The target was an HU family DNA-binding protein from a Candidatus Acetothermia bacterium. Its site was a mostly helical surface, with charged and polar side chains at one end and, toward the other, a hydrophobic patch where helix met strand.

The target sequence was: MNKGEFIDRLSDSANLTKKEARQLLDSVLDLVSDSLQHGEEVKLVGFGKFGVRARRASSRINPQTKKPIQVAAKVVPLFKPGKELKSLVEKNLKVTAKGGVARK

The starting design, a 75-residue helical minibinder, was: GNNDEEASPEERAEAIRIARKLARKFKKELKKEGELGNPEAVRRTAKITARIVMIFFGPGVRDIVIDAAEKVLLS

Computed backbone of the complex, before any changes:
């Protein structure tokens, strides 16, 4: 499901016009992005938490030269699912014999 | 946390600040559409603003954020 399809479903479920559903969704995403760019967390009770974390500098081997290369530290966004979201997924989905995901 | 469904005074102040910021953005759209003088458009816009803010702060802030948004839209 892409963003446009999500907006259509939001419009139907929330009894909004497509324009209003787009305004709502874009504003929610912008508020999350604005908080993360300032290093602040966004906790959505019943869903999860958006935040940032430091990825430390590391040394890796260049596969062509066999020499170390330095990989710089950076800050990355993350999402930590809350208990309710984890439980919803666990209740309705299963691990297949090949280690994939299927509906129960 | 405040899982008790009532926002703290600090959270209520932040909810109002965000509601005003969103309302200023939506006011520009209403102005472009010639709808600032339409009470139904203003009220509908204030309700959309409140729906957004309640996602972050819970349902207890609804009335204060509608009021804040309407004041901006009507200013």

All structures, and whether each change helped or hurt binding, were computed and never checked by experiment.

From the binder's first helix, I18 lay against target L31 and F26 against target Q23, while K21 and E33 formed salt bridges with target D34 and K19. From its second helix, R44 and I48 met target E20, R51 hydrogen-bonded to the backbone of target A14, I52 covered target L24 and S27, and F56 sat in the hydrophobic patch. Each mutant was made from, and compared with, the best design so far, which I'll call the working design.

The first mutant changed the binder's K to L at position 21 and E to R at position 33. It was a poorer predicted binder. Leucine could not pair with target D34, and arginine put a positive charge where E33 had attracted target K19. No reliable complex emerged, so blaming the lost salt bridges was an inference.

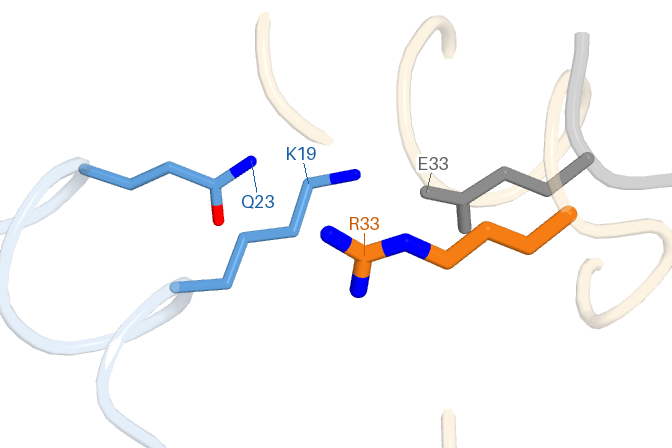
E to R at position 33 is shown near target K19 and Q23, with the old side chain gray, the new one orange and target residues blue. Each close-up shows one of several predicted models, with close polar atoms joined by dashes; the text goes by what most predictions agree on, which may be fewer bonds.

Next came R to N at position 44 with F to V at position 56, which was predicted to weaken binding greatly. Binder R44 had formed a salt bridge with target E20, and the F56 ring had nestled among target V28, L31, V32, V42 and L44. The mutant could not be placed with confidence, presumably for want of the charge, the ring or both.

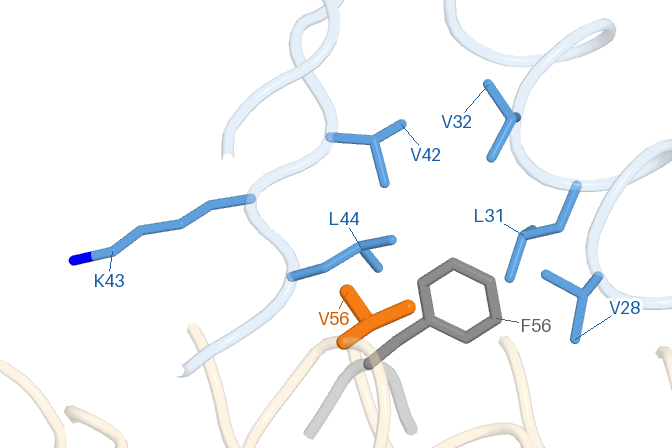
F to V at position 56, with target V28, L31, V32, V42 and L44.

R to E at position 44 and R to S at position 51 gave a far poorer predicted binder. Its placement was uncertain, but glutamate would likely repel target E20, and serine was probably too short to reach the backbone of target A14 as arginine had.

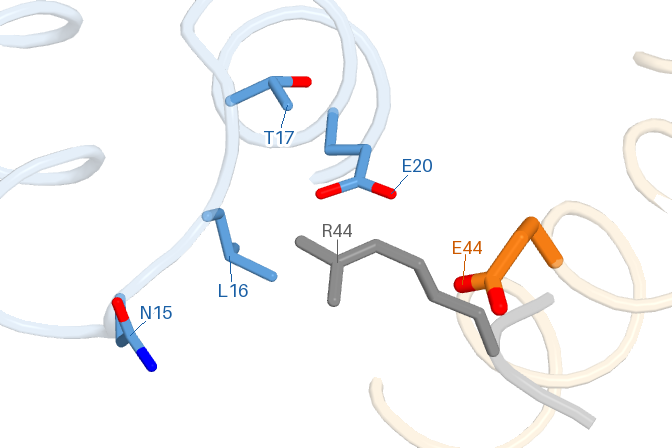
R to E at position 44, with target N15, L16, T17 and E20.

The fourth mutant combined K to R at position 47, I to V at position 48 and I to V at position 55. It was predicted to improve binding and became the working design. Binder position 47 had no lasting contact either way, and V48 rested on target E20 as isoleucine had. Binder I55 had only grazed target L24, V28 and L44, whereas V55 settled against V28 and L44. The smaller side chain may have fitted more snugly, though no edit was tested alone.

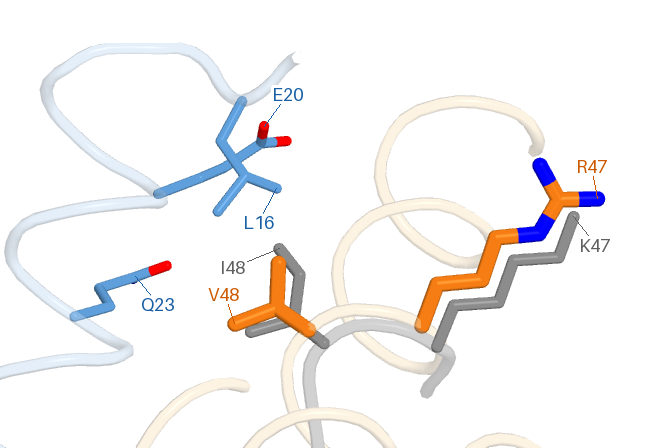
I to V at position 48 and K to R at position 47, with target L16, E20 and Q23.

A to S at position 13, together with I to L at position 52, was predicted to impair binding severely. Binder A13 had made no steady contact, while I52 had lain against target L24 and S27, and the mutant had no convincing bound arrangement. Leucine matches isoleucine in size but branches farther from the backbone, so shape may have mattered, although serine could also have destabilized the first helix.

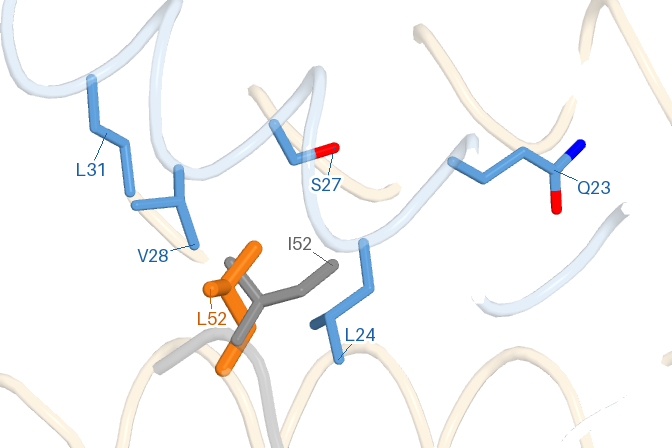
I to L at position 52, with target L24, S27 and V28.

With R to A at position 51 and F to N at position 56, the design was a much poorer predicted binder. In the working design, R51 touched target L24 as well as bonding to target A14. Alanine lacked that reach, and polar asparagine was a poor match for the hydrophobic patch, which may explain why no dependable complex formed in the prediction.

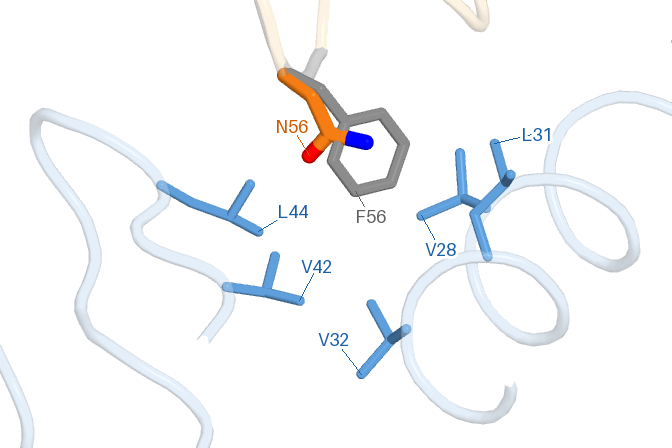
F to N at position 56, overlaid on the earlier pose, with target V28, L31, V32, V42 and L44.

The seventh mutant carried V to H at position 48 and I to S at position 52, and was predicted to weaken binding sharply. The old side chains had offered compact nonpolar surfaces to target E20, L24 and S27. Histidine may have crowded the interface and serine left a gap, but the new geometry was too uncertain to tell.

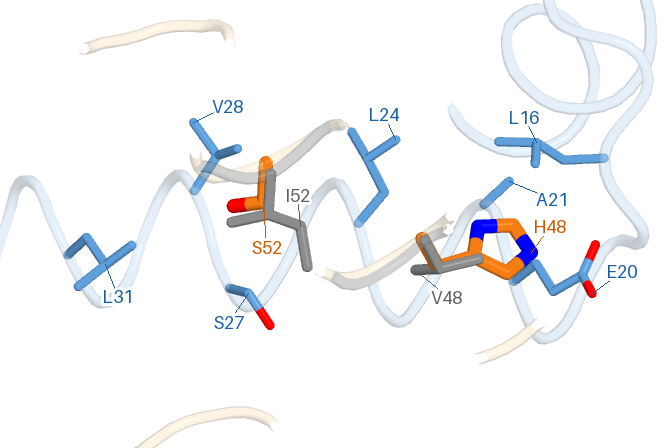
V to H at position 48 and I to S at position 52, overlaid on the earlier pose, with target E20, L24 and S27.

R to W at position 44 plus F to K at position 56 made a far poorer predicted binder. Tryptophan could not keep the salt bridge to target E20, and lysine brought a charge to the hydrophobic patch, where burying it would be costly. Either could have left this mutant without a clear placement.

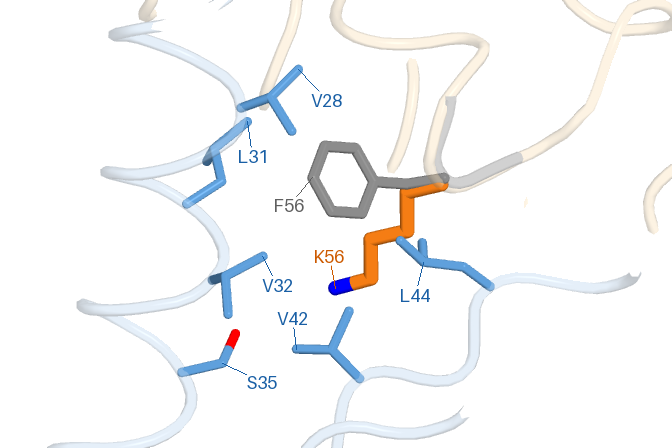
F to K at position 56, overlaid on the earlier pose, with target V28, L31, V32, V42 and L44.

Then came I to L at position 18, F to Y at position 26 and F to L at position 56, together predicted to impair binding greatly. The original residues had met target L31, Q23 and the hydrophobic patch, respectively, and no trustworthy contacts could be assigned to their replacements. Every edit was chemically conservative, which suggested that shape mattered at one or more of these positions.

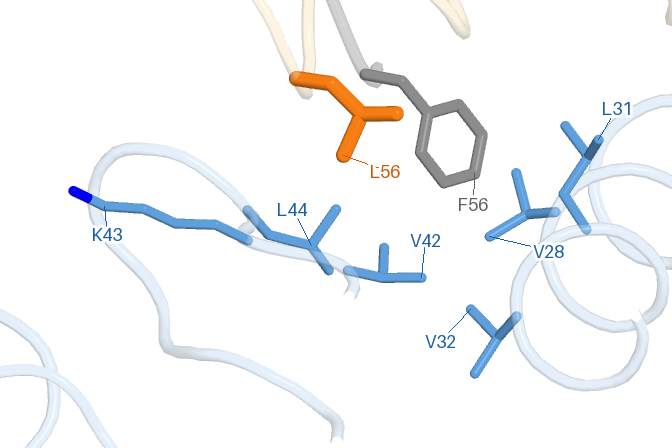
F to L at position 56, with target V28, L31, V32, V42 and L44.

The tenth mutant, F to V at position 26 and V to L at position 55, was a much poorer predicted binder. It found no settled position on the target. Valine may have fallen short of target Q23, where the ring had rested, and leucine may have been too bulky against target V28 and L44.

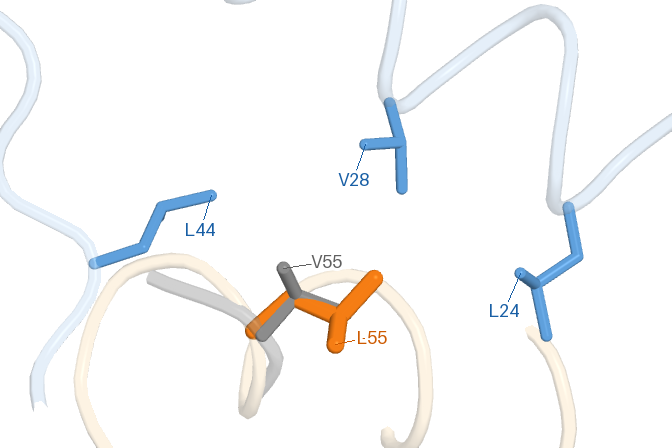
V to L at position 55, overlaid on the earlier pose, with target L24, V28 and L44.

R to L at position 51 with V to T at position 55 left predicted binding about the same, and neither edit was kept. Binder L51 gave up the hydrogen bond to target A14 and the contact with target L24, leaning on target L16 instead. Binder T55, shaped like valine but more polar, kept target V28 and lost L44. The backbone hydrogen bond thus appeared dispensable, at least with a hydrophobic contact in its place.

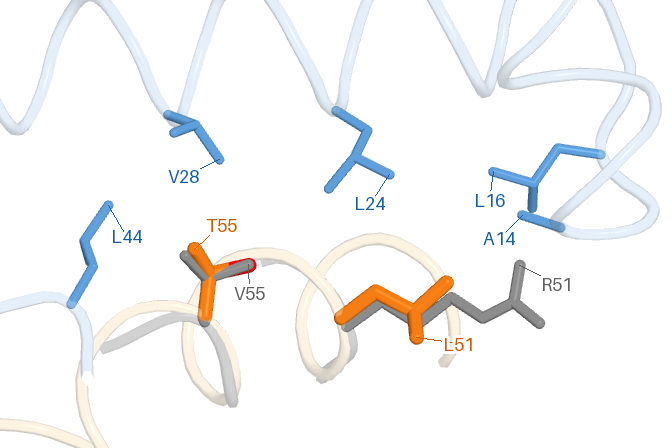
R to L at position 51 and V to T at position 55, with target A14, L16, L24, V28 and L44.

K to Q at position 25, E to F at position 29 and R to M at position 44 were predicted to weaken binding substantially. Binder K25 had only brushed target S27 and D30, but E29 had hydrogen-bonded to target Q23 and R44 had paired with target E20. The new complex was unresolved, though neither phenylalanine nor methionine could have supplied those polar links.

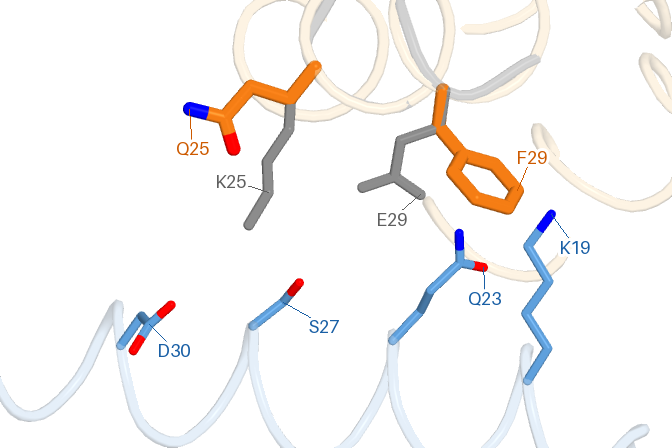
K to Q at position 25 and E to F at position 29, overlaid on the earlier pose, with target Q23, S27 and D30.

The thirteenth mutant had I to V at position 52 and V to A at position 65. It was a better predicted binder, and both edits were carried forward. Binder V52 still covered target L24 and S27, and the unedited V48 now reached target L24 too. Valine kept isoleucine's branching near the backbone with less bulk, perhaps letting the helix sit closer. Position 65, in the binder's third helix, had no steady contact before or after, but could have contributed indirectly.

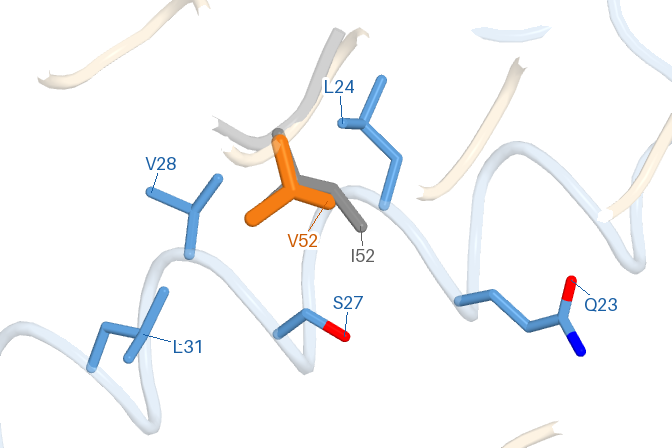
I to V at position 52, with target L24, S27 and V28.

Changing V to M at position 52 and F to I at position 56 was predicted to impair binding heavily. With no credible complex to inspect, the likely reasons were steric: methionine was long for the space by target L24 and S27, and isoleucine could not span the hydrophobic patch like a ring.

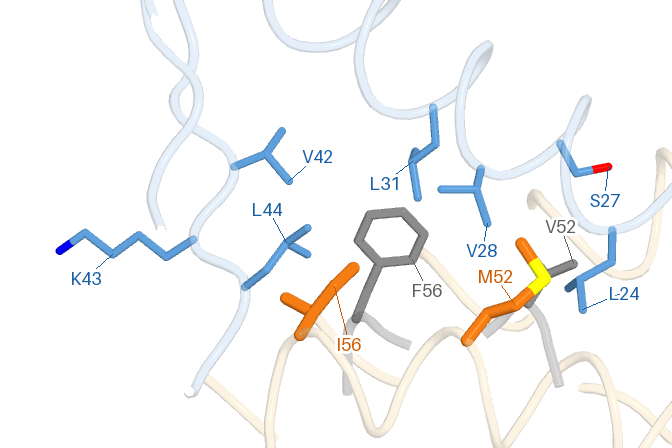
F to I at position 56 and V to M at position 52, with target L24, S27, V28, L31, V42 and L44.

E to F at position 29, E to D at position 33 and F to D at position 56 produced a far poorer predicted binder. The edits removed the hydrogen-bond partner of target Q23, shortened the acid reaching target K19, and aimed a negative charge at the hydrophobic patch. Any of these might have explained the absence of a well-defined complex.

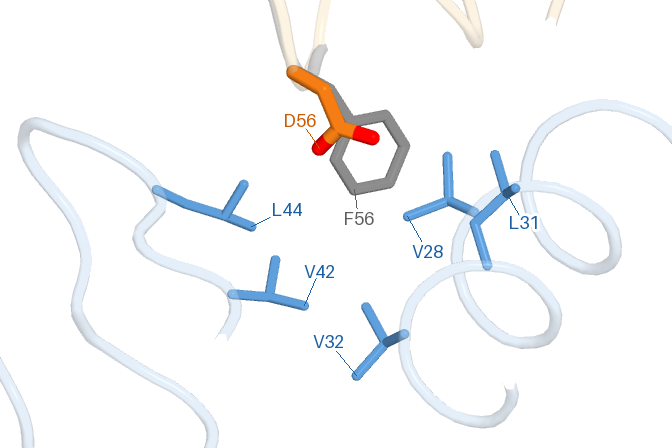
F to D at position 56, overlaid on the earlier pose, with target V28, L31, V32, V42 and L44.

The sixteenth mutant paired E to N at position 29 with V to A at position 48, and was predicted to weaken binding greatly. Its placement was unreliable, but asparagine may not have reached target Q23, and alanine probably gave up much of valine's contact with target E20 and L24.

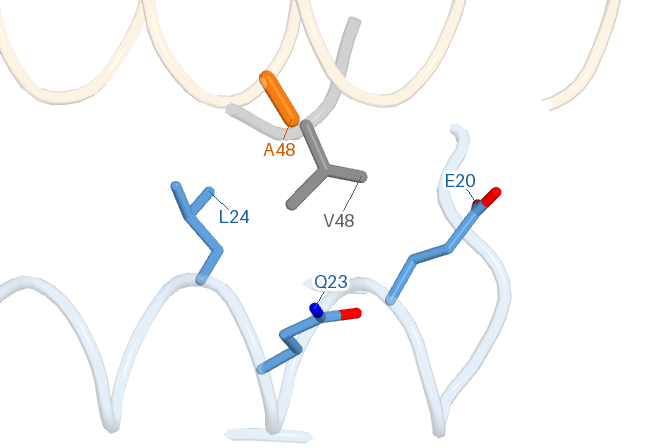
V to A at position 48, with target E20, Q23 and L24.

V to I at position 48, R to M at position 51 and I to V at position 64 made little difference to predicted binding, so the working design stood. Binder I48 added target L16 to its contacts with E20 and L24. Binder M51 kept target L16 and traded the A14 hydrogen bond for contact with L24, while position 64 had no steady contact either way. The contacts did not explain why the extra packing brought no gain.

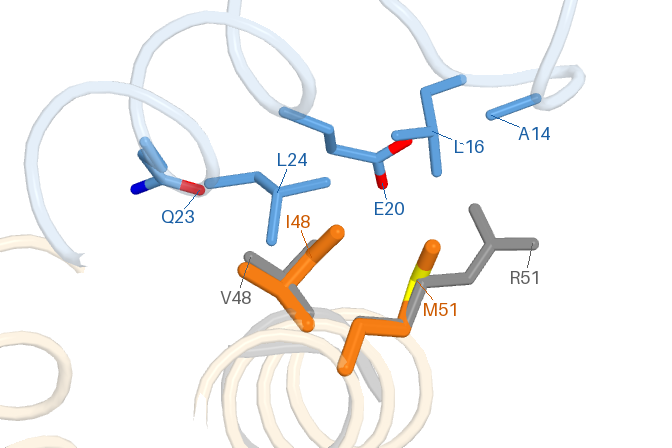
V to I at position 48 and R to M at position 51, with target A14, L16, E20 and L24.

K to A at position 32 with R to M at position 51 was predicted to strengthen binding, and this became the working design. Methionine again dropped the bond to target A14 and lay across target L16 and L24, a plausible home for a flexible nonpolar chain. Binder position 32 had no lasting contact in either form, though alanine may have steadied the helix. Since methionine had also appeared in a neutral mutant, it could not take sole credit.

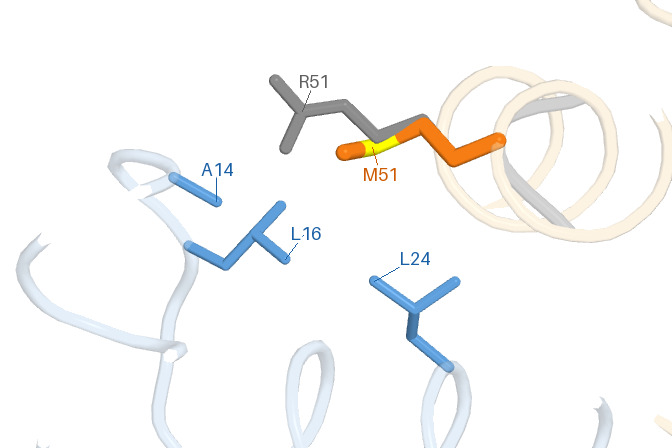
R to M at position 51, with target A14, L16 and L24.

N to H at position 3, E to S at position 10 and K to R at position 21 left predicted binding essentially unchanged and were not adopted. Binder position 3 lost a faint touch on target V45, and position 10 had no steady contact before or after. Binder K21 by then only skimmed target D34, and R21 skimmed target L31 instead, so little seemed at stake.

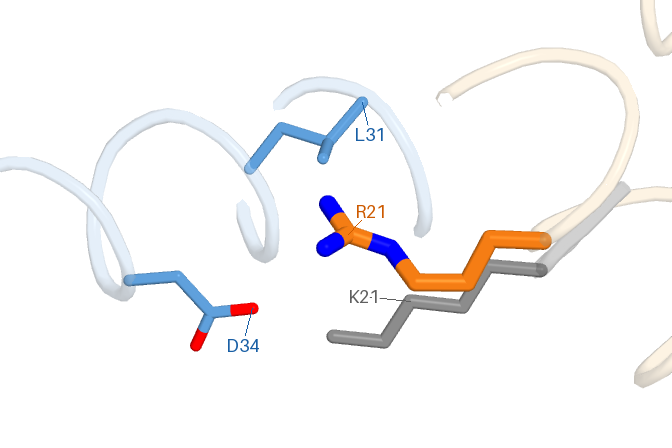
K to R at position 21, with target L31 and D34.

The best design overall was therefore the eighteenth mutant, a far better predicted binder than the start, with a confidently modelled interface. It had acquired A32, R47, V48, M51, V52, V55 and A65.

Its sequence was: GNNDEEASPEERAEAIRIARKLARKFKKELKAEGELGNPEAVRRTARVTAMVVMVFFGPGVRDIAIDAAEKVLLS

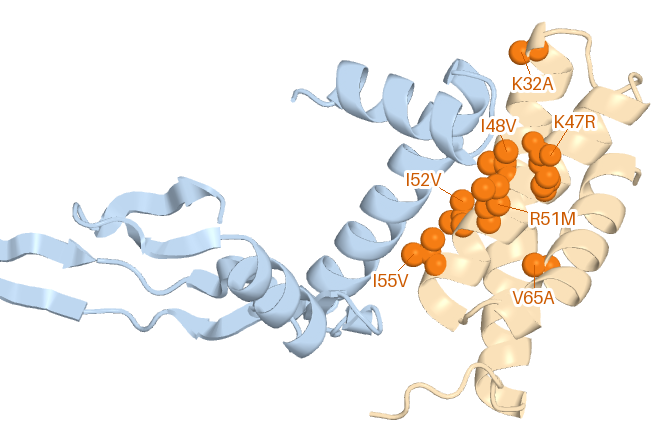
The whole final complex is shown with the target pale blue, the binder pale orange and side chains that differ from the start as orange spheres.

So what did this target want from a binder? The predictions favored a closely fitted hydrophobic face on the second helix. That meant phenylalanine at 56 for target V28, L31, V32, V42 and L44, compact valines at 48, 52 and 55 for the surface around target L24 and V28, and methionine at 51 across target L16 and L24. Around that face, they favored keeping binder I18 and F26 against target L31 and Q23, along with complementary polar partners: R44 for target E20, E33 for target K19 and E29 for target Q23. Binder K25 also paired with target D30 in the final model.

The things to avoid were less certain, because edits always came in groups. Still, every mutant that replaced binder F56, R44, F26, E29 or E33 was a poorer predicted binder. So were those with leucine, methionine or serine at 52, histidine or alanine at 48, or leucine at 55. Overall, the predictions favored keeping the aromatic ring, matching the charges at the rim, and filling the middle with small, branched, nonpolar side chains.